The target is a response regulator from Oligoflexus, or possibly a single domain of that protein. Its binding site combines helical surface with neighboring loops, and the design set against it is a 64-residue minibinder.

Target sequence: MKRVLLIDDDPVFTSIATQACRDYGFEIESVPSLTQFKLQSLDGYDAFMVDYDLEDGTGDQVLEFLTENKIDRPVAMISATNHVEDADSTVILHPYTFVSKWQDTESFFQELQKVL

Starting binder sequence: MSKKEVIEKMRELYEKTAQEFLDKIEELEKKAEDGDKEIEKEIIKTQKKLYVTMQAFLWYLKNQ

Here is the predicted structure of the unmutated complex.
């Protein structure tokens, strides 16, 4: 069972993701913001799921914080947009794989299993 | 808590969250009267977020 920290400000998505994830081998804890993420102890997580679109910042700032804290764990960057629209040159800070939220929940978690 | 009470609480959370997205879209539409392309992008992004929230809730209902 992999322990995952999810950074996402959608309370419906996060509640449902936390319920659904065990069937895919994940145990998810969530924080709703970049500010709350920065307050977490990061030692206990095997991977991170990072929403690109946060009210108080972007997923790039989460990646920057992970780099600054020398966290070497897999990251799935998630977004309501598709993967083609998110493909740019900003990937230098911390390795990640894009996983689109623009799909049904089962397909979303099946894709996460492949990358985390 | 009963199964009905759990489903009802999730539906209430969904309705509140969806309404917050709809309210944001309405506010952005008022600002968009100036033809701001950044506001138009934010409207589309907010619409996509609402769709994601809705799909998660539909999955939840299907799997109860």
């Amino acid at each position: 069972m992999k322990r995952v920290l999810l950074i996402d400000d959608d309370p419906v998505f996060t509640s449902i993701a936390t319920q659904a994830c065990r069937d895919y081998g994940f145990e998810i804890e969530s924080v709703p913001s970049l500010t709350q993420f920065k307050l977490q102890s990061l030692d206990g997580y095997d991977a991170f799921m990072v929403d690109y679109d946060l009210e108080d910042g972007t997923g790039d700032q989460v990646l920057e914080f992970l780099t600054e804290n020398k966290i070497d764990r897999p990251v799935a960057m998630i977004s309501a947009t598709n993967h083609v629209e998110d493909a740019d040159s900003t990937v230098i800070l911390h390795p990640y794989t894009f996983v689109s939220k623009w799909q049904d929940t089962e397909s979303f978690f099946q894709e996460l299993q492949k990358v985390l | 808590m009963s199964k009905k009470e759990v489903i009802e609480k999730m539906r209430e959370l969904y309705e509140k969250t969806a309404q917050e997205f709809l309210d944001k879209i309405e506010e952005l539409e008022k600002k968009a009267e100036d033809g701001d392309k950044e506001i138009e992008k934010e409207i589309i992004k907010t619409q996509k977020k609402l769709y994601v929230t809705m799909q998660a809730f539909l999955w939840y209902l299907k799997n109860q």

On the target, the helical part of the site comprises P11, V12, F13, S15, I16, Q19, A20, Y24, T105, E106, F108 and F109, while the loops supply D10, D53, A80, T81 and K101 through D104. The binder meets this surface with two helices: M10, L13 and T17 lie on the first, and the contacts from K45 to Y60 on the second. All structures and binding effects described here are computed, and none has been tested by experiment.

Every substitution is in the binder, and each variant is built on the best design so far and compared with it.

In simulations of the complex, the K45R variant is predicted to bind about as favorably as the starting design. K45, on the second helix, lies against target D53 and forms a salt bridge with it. Arginine loses the packing but keeps the bridge, which suggests that either positive side chain can serve. Lysine stays.

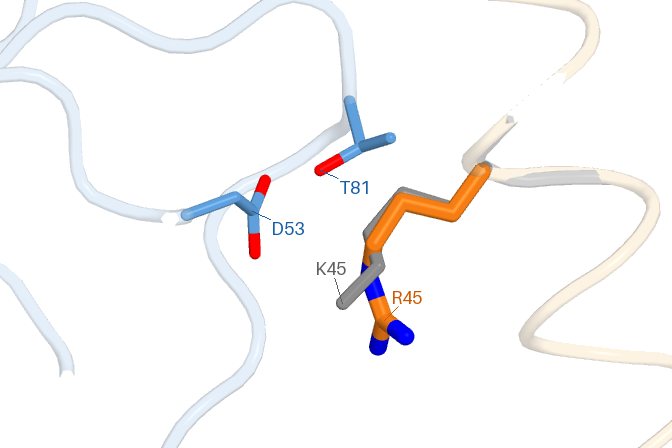
K45R near target D53 and T81, with the old side chain in gray, the new one in orange and target residues in blue. Dashes in these pictures mark polar contacts in a single prediction; the discussion ignores those that don't recur across predictions.

For predicted binding, T53A/Q64N is strongly detrimental. Binder T53, on the second helix, hydrogen bonds to target D10 and rests on target V12; alanine has no hydroxyl and keeps only the V12 contact. Binder Y14 gains contact with V12, while binder K49 leaves target D53. Position 64, at the binder's tail, makes no steady contact with either side chain. The missing hydrogen bond is therefore the likelier cause, though it is not tested alone. Neither substitution is kept.

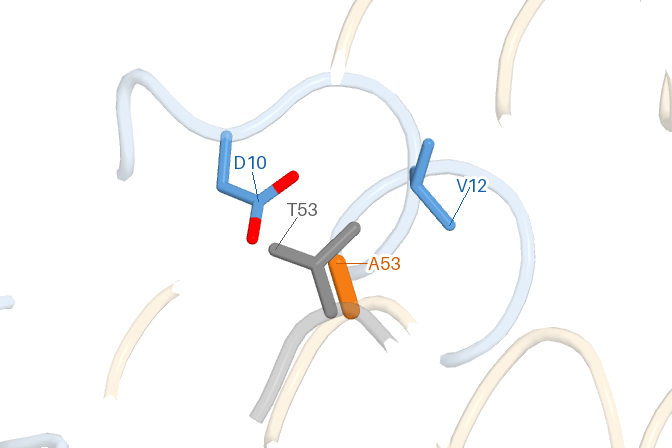
T53A with target D10 and V12.

With K45E/K48M applied, binding is expected to fall sharply. Glutamate at 45 gives up the salt bridge to target D53 and lies against target T81 instead. Methionine at 48, a helical turn away, retains the lysine's contact with target W102 and adds T81. Reversing a charge beside an aspartate is the more plausible culprit, but the two effects cannot be separated. Both lysines remain.

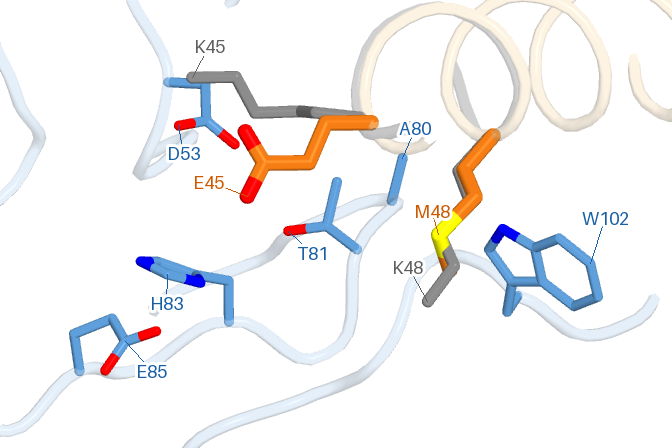
K45E and K48M among target D53, A80, T81, H83, E85 and W102.

The predicted affinity of variant K49W is far lower than that of the best design so far. K49, on the second helix, normally lies against target D53. With tryptophan there, the binder has no reliable placement, so new contacts cannot be read. A rigid, uncharged ring may fit poorly in these acidic surroundings, and it is discarded.

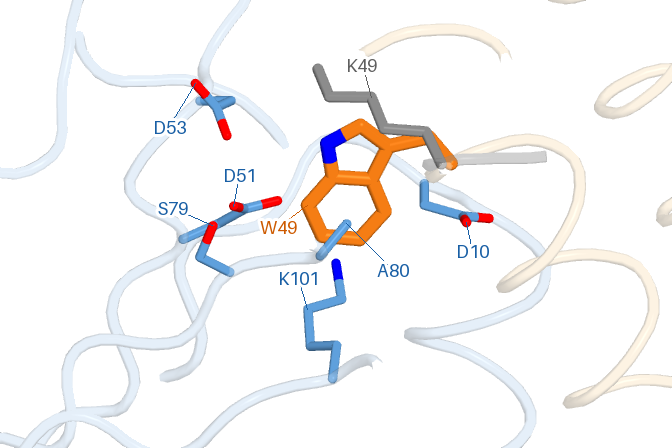
K49W laid onto the earlier design's pose, with target D10, D51, D53, S79, A80 and K101.

The K48E/Y60F substitutions are about neutral for modeled affinity. Glutamate at 48 still leans on target W102 and also reaches A80 and T81. Phenylalanine at 60, near the end of the second helix, keeps the tyrosine's contact with target I16 but loses Q19. Unless the effects cancel, neither the positive charge at 48 nor the hydroxyl at 60 seems essential. The starting design stands.

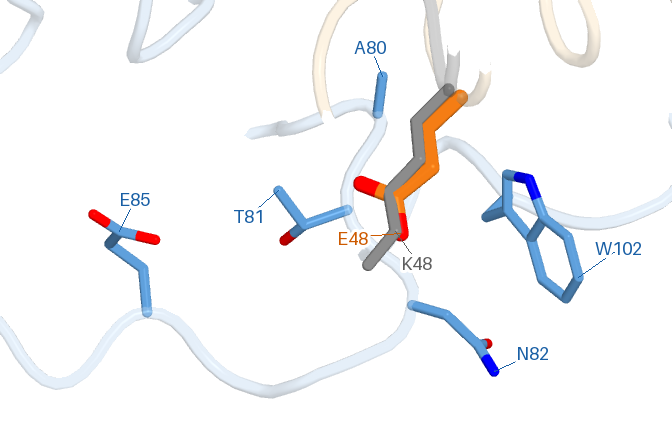
K48E beside target A80, T81, N82, E85 and W102.

In simulations, the L13N variant is predicted to bind less favorably than the best design so far. Binder L13 covers target P11 and V12 from the first helix. The more polar asparagine only grazes V12, and although binder Y14 gains contact with that valine, it apparently cannot compensate. This nonpolar patch seems to need a nonpolar partner, and leucine is retained.

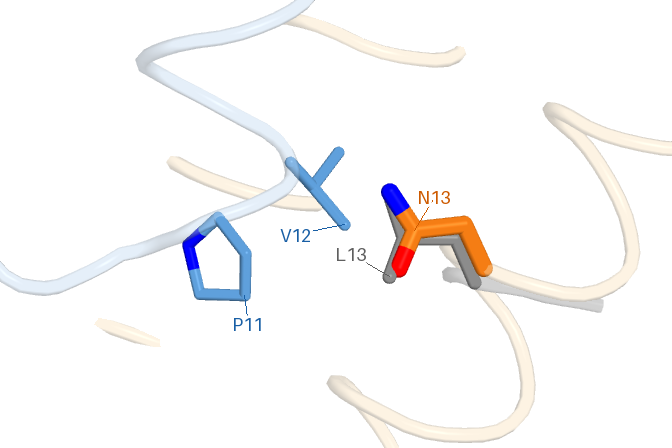
L13N opposite target P11 and V12.

For computed binding, Y14I/W59S is highly detrimental. Y14, on the first helix, only brushes target V12, whereas W59, on the second, spreads over target I16, A20 and T105. The variant's binding geometry is uncertain. Serine could hardly cover the surface that a tryptophan does, making W59S the natural suspect, although Y14I may contribute. Both are dropped.

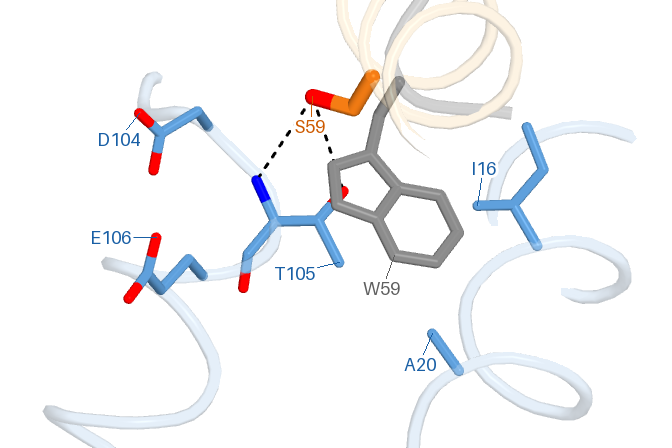
W59S with target I16, A20, D104, T105 and E106.

With K49R/Y51F applied, binding is predicted to be maintained. Arginine at 49 exchanges the contact with target D53 for a salt bridge to target D9 and packing on A80. Phenylalanine at 51, also on the second helix, rests on target W102 as tyrosine does. A flexible positive side chain at 49 and an aromatic ring at 51 appear to be the useful features. With no clear gain, the pair is not adopted.

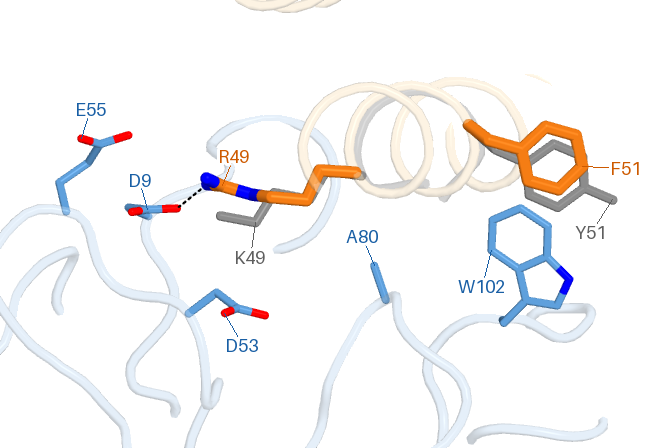
K49R and Y51F with target D9, D53, E55, A80 and W102.

Variant L13M/Y60N has a much lower predicted affinity than the best design so far. It alters both the leucine on target P11 and V12 and the tyrosine on target I16 and Q19, and the model finds no dependable pose. Since phenylalanine appears tolerated at 60, losing the ring may matter, but methionine could share the blame. The design is left unchanged.

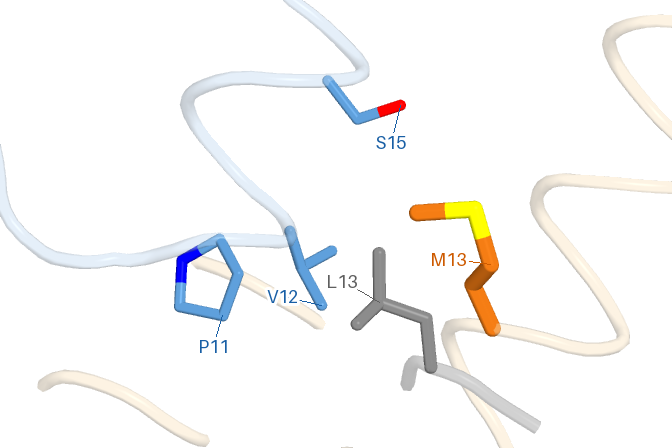
L13M beside target P11, V12 and S15.

The M10K/K49Q substitutions greatly reduce modeled affinity. Binder M10, on the first helix, ordinarily packs against target I16, and binder K49 against target D53. Again the binder cannot be placed with confidence. One substitution adds a charge at a hydrophobic contact and the other removes a charge beside an aspartate, so either could be responsible. Neither is carried forward.

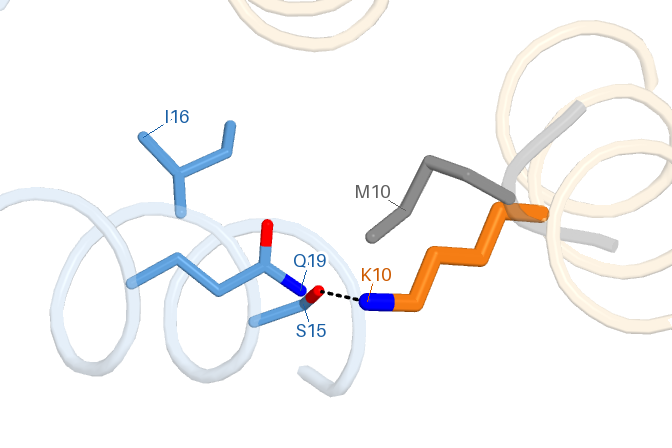
M10K near target S15, I16 and Q19.

In simulations, the Y60W variant is predicted to bind more favorably than the best design so far. Tryptophan keeps the contact with target I16 and, where tyrosine simply rests against target Q19, forms a hydrogen bond to it. Binder W59 now reaches target F109, while binder V52 loses its packing on target F13 and binder A56 eases off I16. The indole probably suits this spot because it combines a broad nonpolar face with a hydrogen bond donor. Y60W is carried forward.

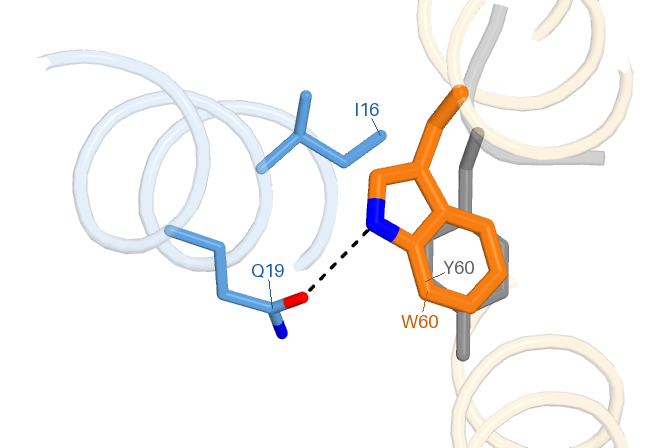
Y60W with target I16 and Q19.

For predicted binding, Q55R is essentially neutral. Q55, on the second helix, hydrogen bonds to the backbone of target Q103. Arginine preserves that bond and adds packing against Q103 and D104, yet the extra contact brings no evident benefit. The shared backbone bond may be what counts, and glutamine stays.

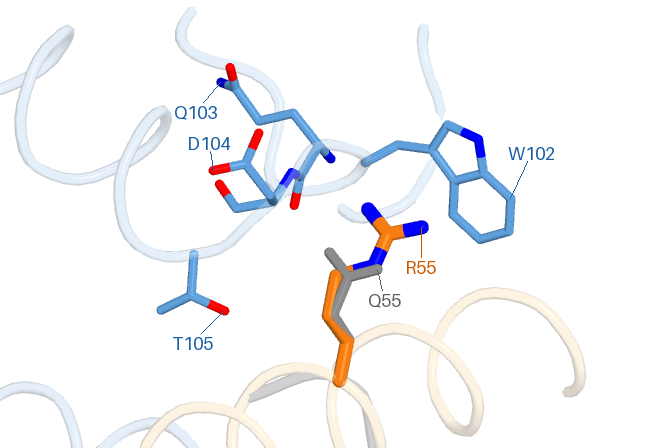
Q55R alongside target W102, Q103, D104 and T105.

With K41R applied, binding is expected to stay about the same. K41, on the second helix, makes only glancing contact with target E85, and arginine finds no lasting partner. The position seems too peripheral for this conservative exchange to matter, so it is not kept.

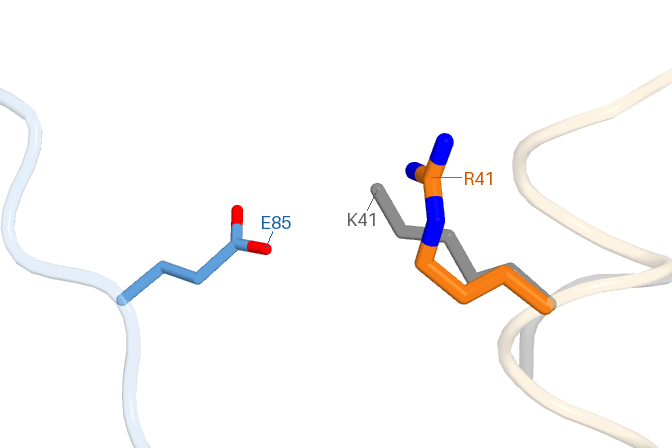
K41R near target E85.

The predicted affinity of variant V52A is lower than that of the best design so far. V52, on the second helix, nestles among target A80, K101 and W102. Alanine loses W102 and scarcely reaches the other two. Removing two methyl groups probably leaves this space underfilled, and valine is retained.

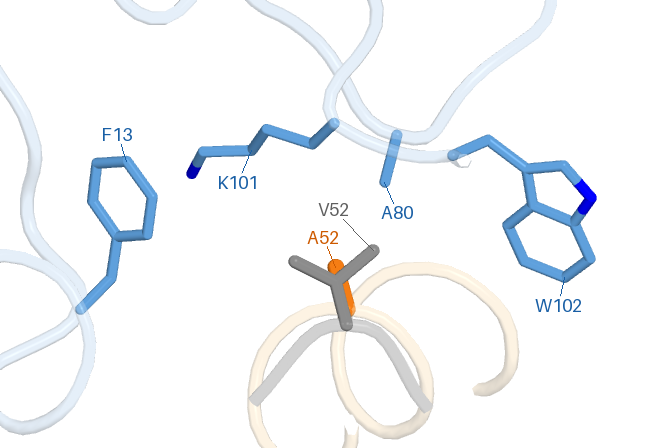
V52A among target F13, A80, K101 and W102.

The V52I/A56D substitutions reduce computed affinity substantially. Isoleucine keeps valine's three partners. A56, a turn further along, lightly touches target F13, I16 and T105; aspartate there hydrogen bonds to T105, while binder K49 loses target D53. Burying a charge in largely nonpolar surroundings may cost more than a hydrogen bond repays, though isoleucine could also contribute. Both are rejected.

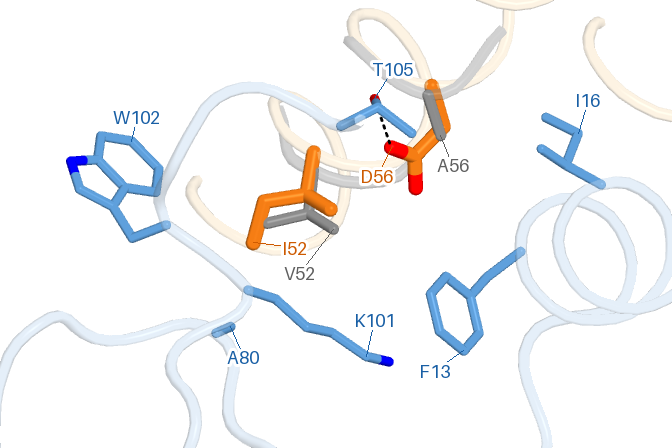
V52I and A56D with target F13, I16, A80, K101, W102 and T105.

In simulations, the F21Y/A56F variant is predicted to bind more favorably than the best design so far. On the first helix, F21 is only just in contact with target D10, and tyrosine's hydroxyl makes a hydrogen bond to it. At 56, phenylalanine turns alanine's light contacts into packing against target F13, I16, T105, F108 and F109, apparently filling a hydrophobic pocket. Both changes make chemical sense, and neither can be credited alone. They join Y60W in the best design so far.

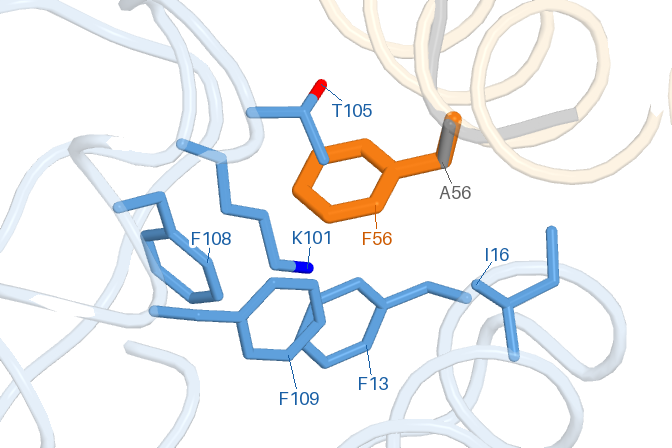
A56F with target F13, I16, K101, T105, F108 and F109.

For modeled binding, L13M/V52Y is severely detrimental. Methionine keeps leucine's contacts with target P11 and V12 and adds S15, and binder T53 gains packing on target D10. Tyrosine at 52, however, retains only target K101, losing A80 and W102. Its ring may be too large for the space, but L13M comes with a large predicted loss in both of its pairings and cannot be cleared. Neither is adopted.

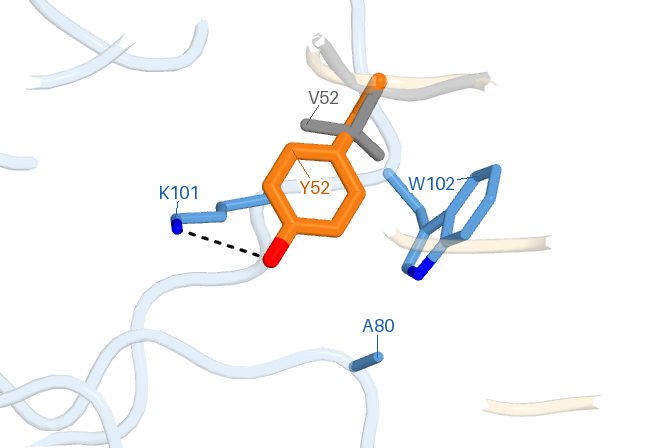
V52Y beside target A80, K101 and W102.

With Y14Q/V52I applied, binding is predicted to weaken. Glutamine skims target V12 much as tyrosine does, and isoleucine contacts target A80, K101 and W102 just as valine does. The contacts do not explain the loss, and the pair is dropped.

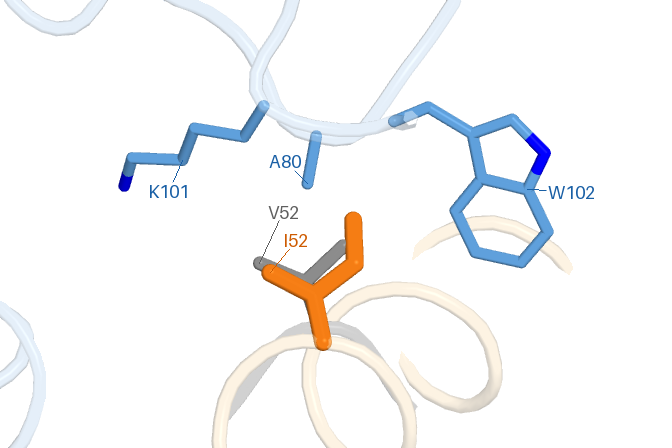
V52I with target A80, K101 and W102.

The best design overall carries F21Y/A56F/Y60W. It is predicted to bind far more favorably than the starting design, and its interface is modeled with confidence.

Final binder sequence: MSKKEVIEKMRELYEKTAQEYLDKIEELEKKAEDGDKEIEKEIIKTQKKLYVTMQFFLWWLKNQ

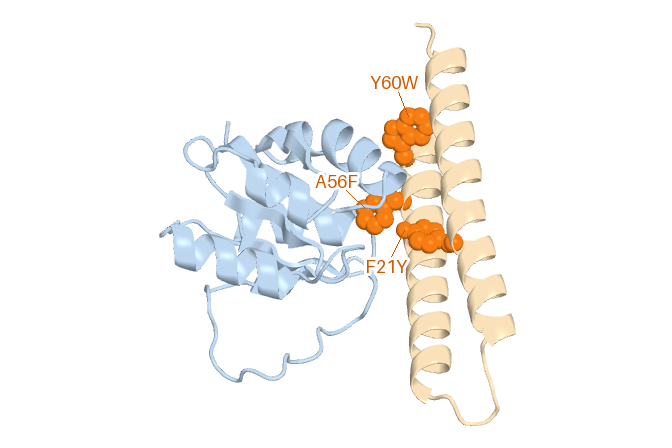
The whole final complex, with the target in pale blue, the binder in pale orange and side chains that differ from the start as orange spheres.

The predictions favor a binder that covers the target's nonpolar helical surface with large aromatic side chains: F56 against target F13, F108 and F109, W59 over target I16 and A20, and W60 on I16 with a hydrogen bond to Q19. Binder M10 adds cover for target I16, while binder L13 and T17 cover P11 and V12. At the loops, valine is the preferred size at binder position 52, and binder K48 and Y51 flank target W102, with some apparent freedom in their chemistry.

Around this core, the predictions favor hydroxyl groups at binder positions 21 and 53 for target D10, a hydrogen bond donor at 55 for the target's Q103 backbone, and lysine or arginine at 45 and 49 for the nearby aspartates. They argue against asparagine at binder position 13, alanine at 52 and tryptophan at 49. With less certainty, because the evidence comes from paired substitutions, they also discourage acidic residues at 45 or 56, small polar residues at 59 or 60, methionine at 13, larger side chains at 52 and loss of the hydroxyl at 53.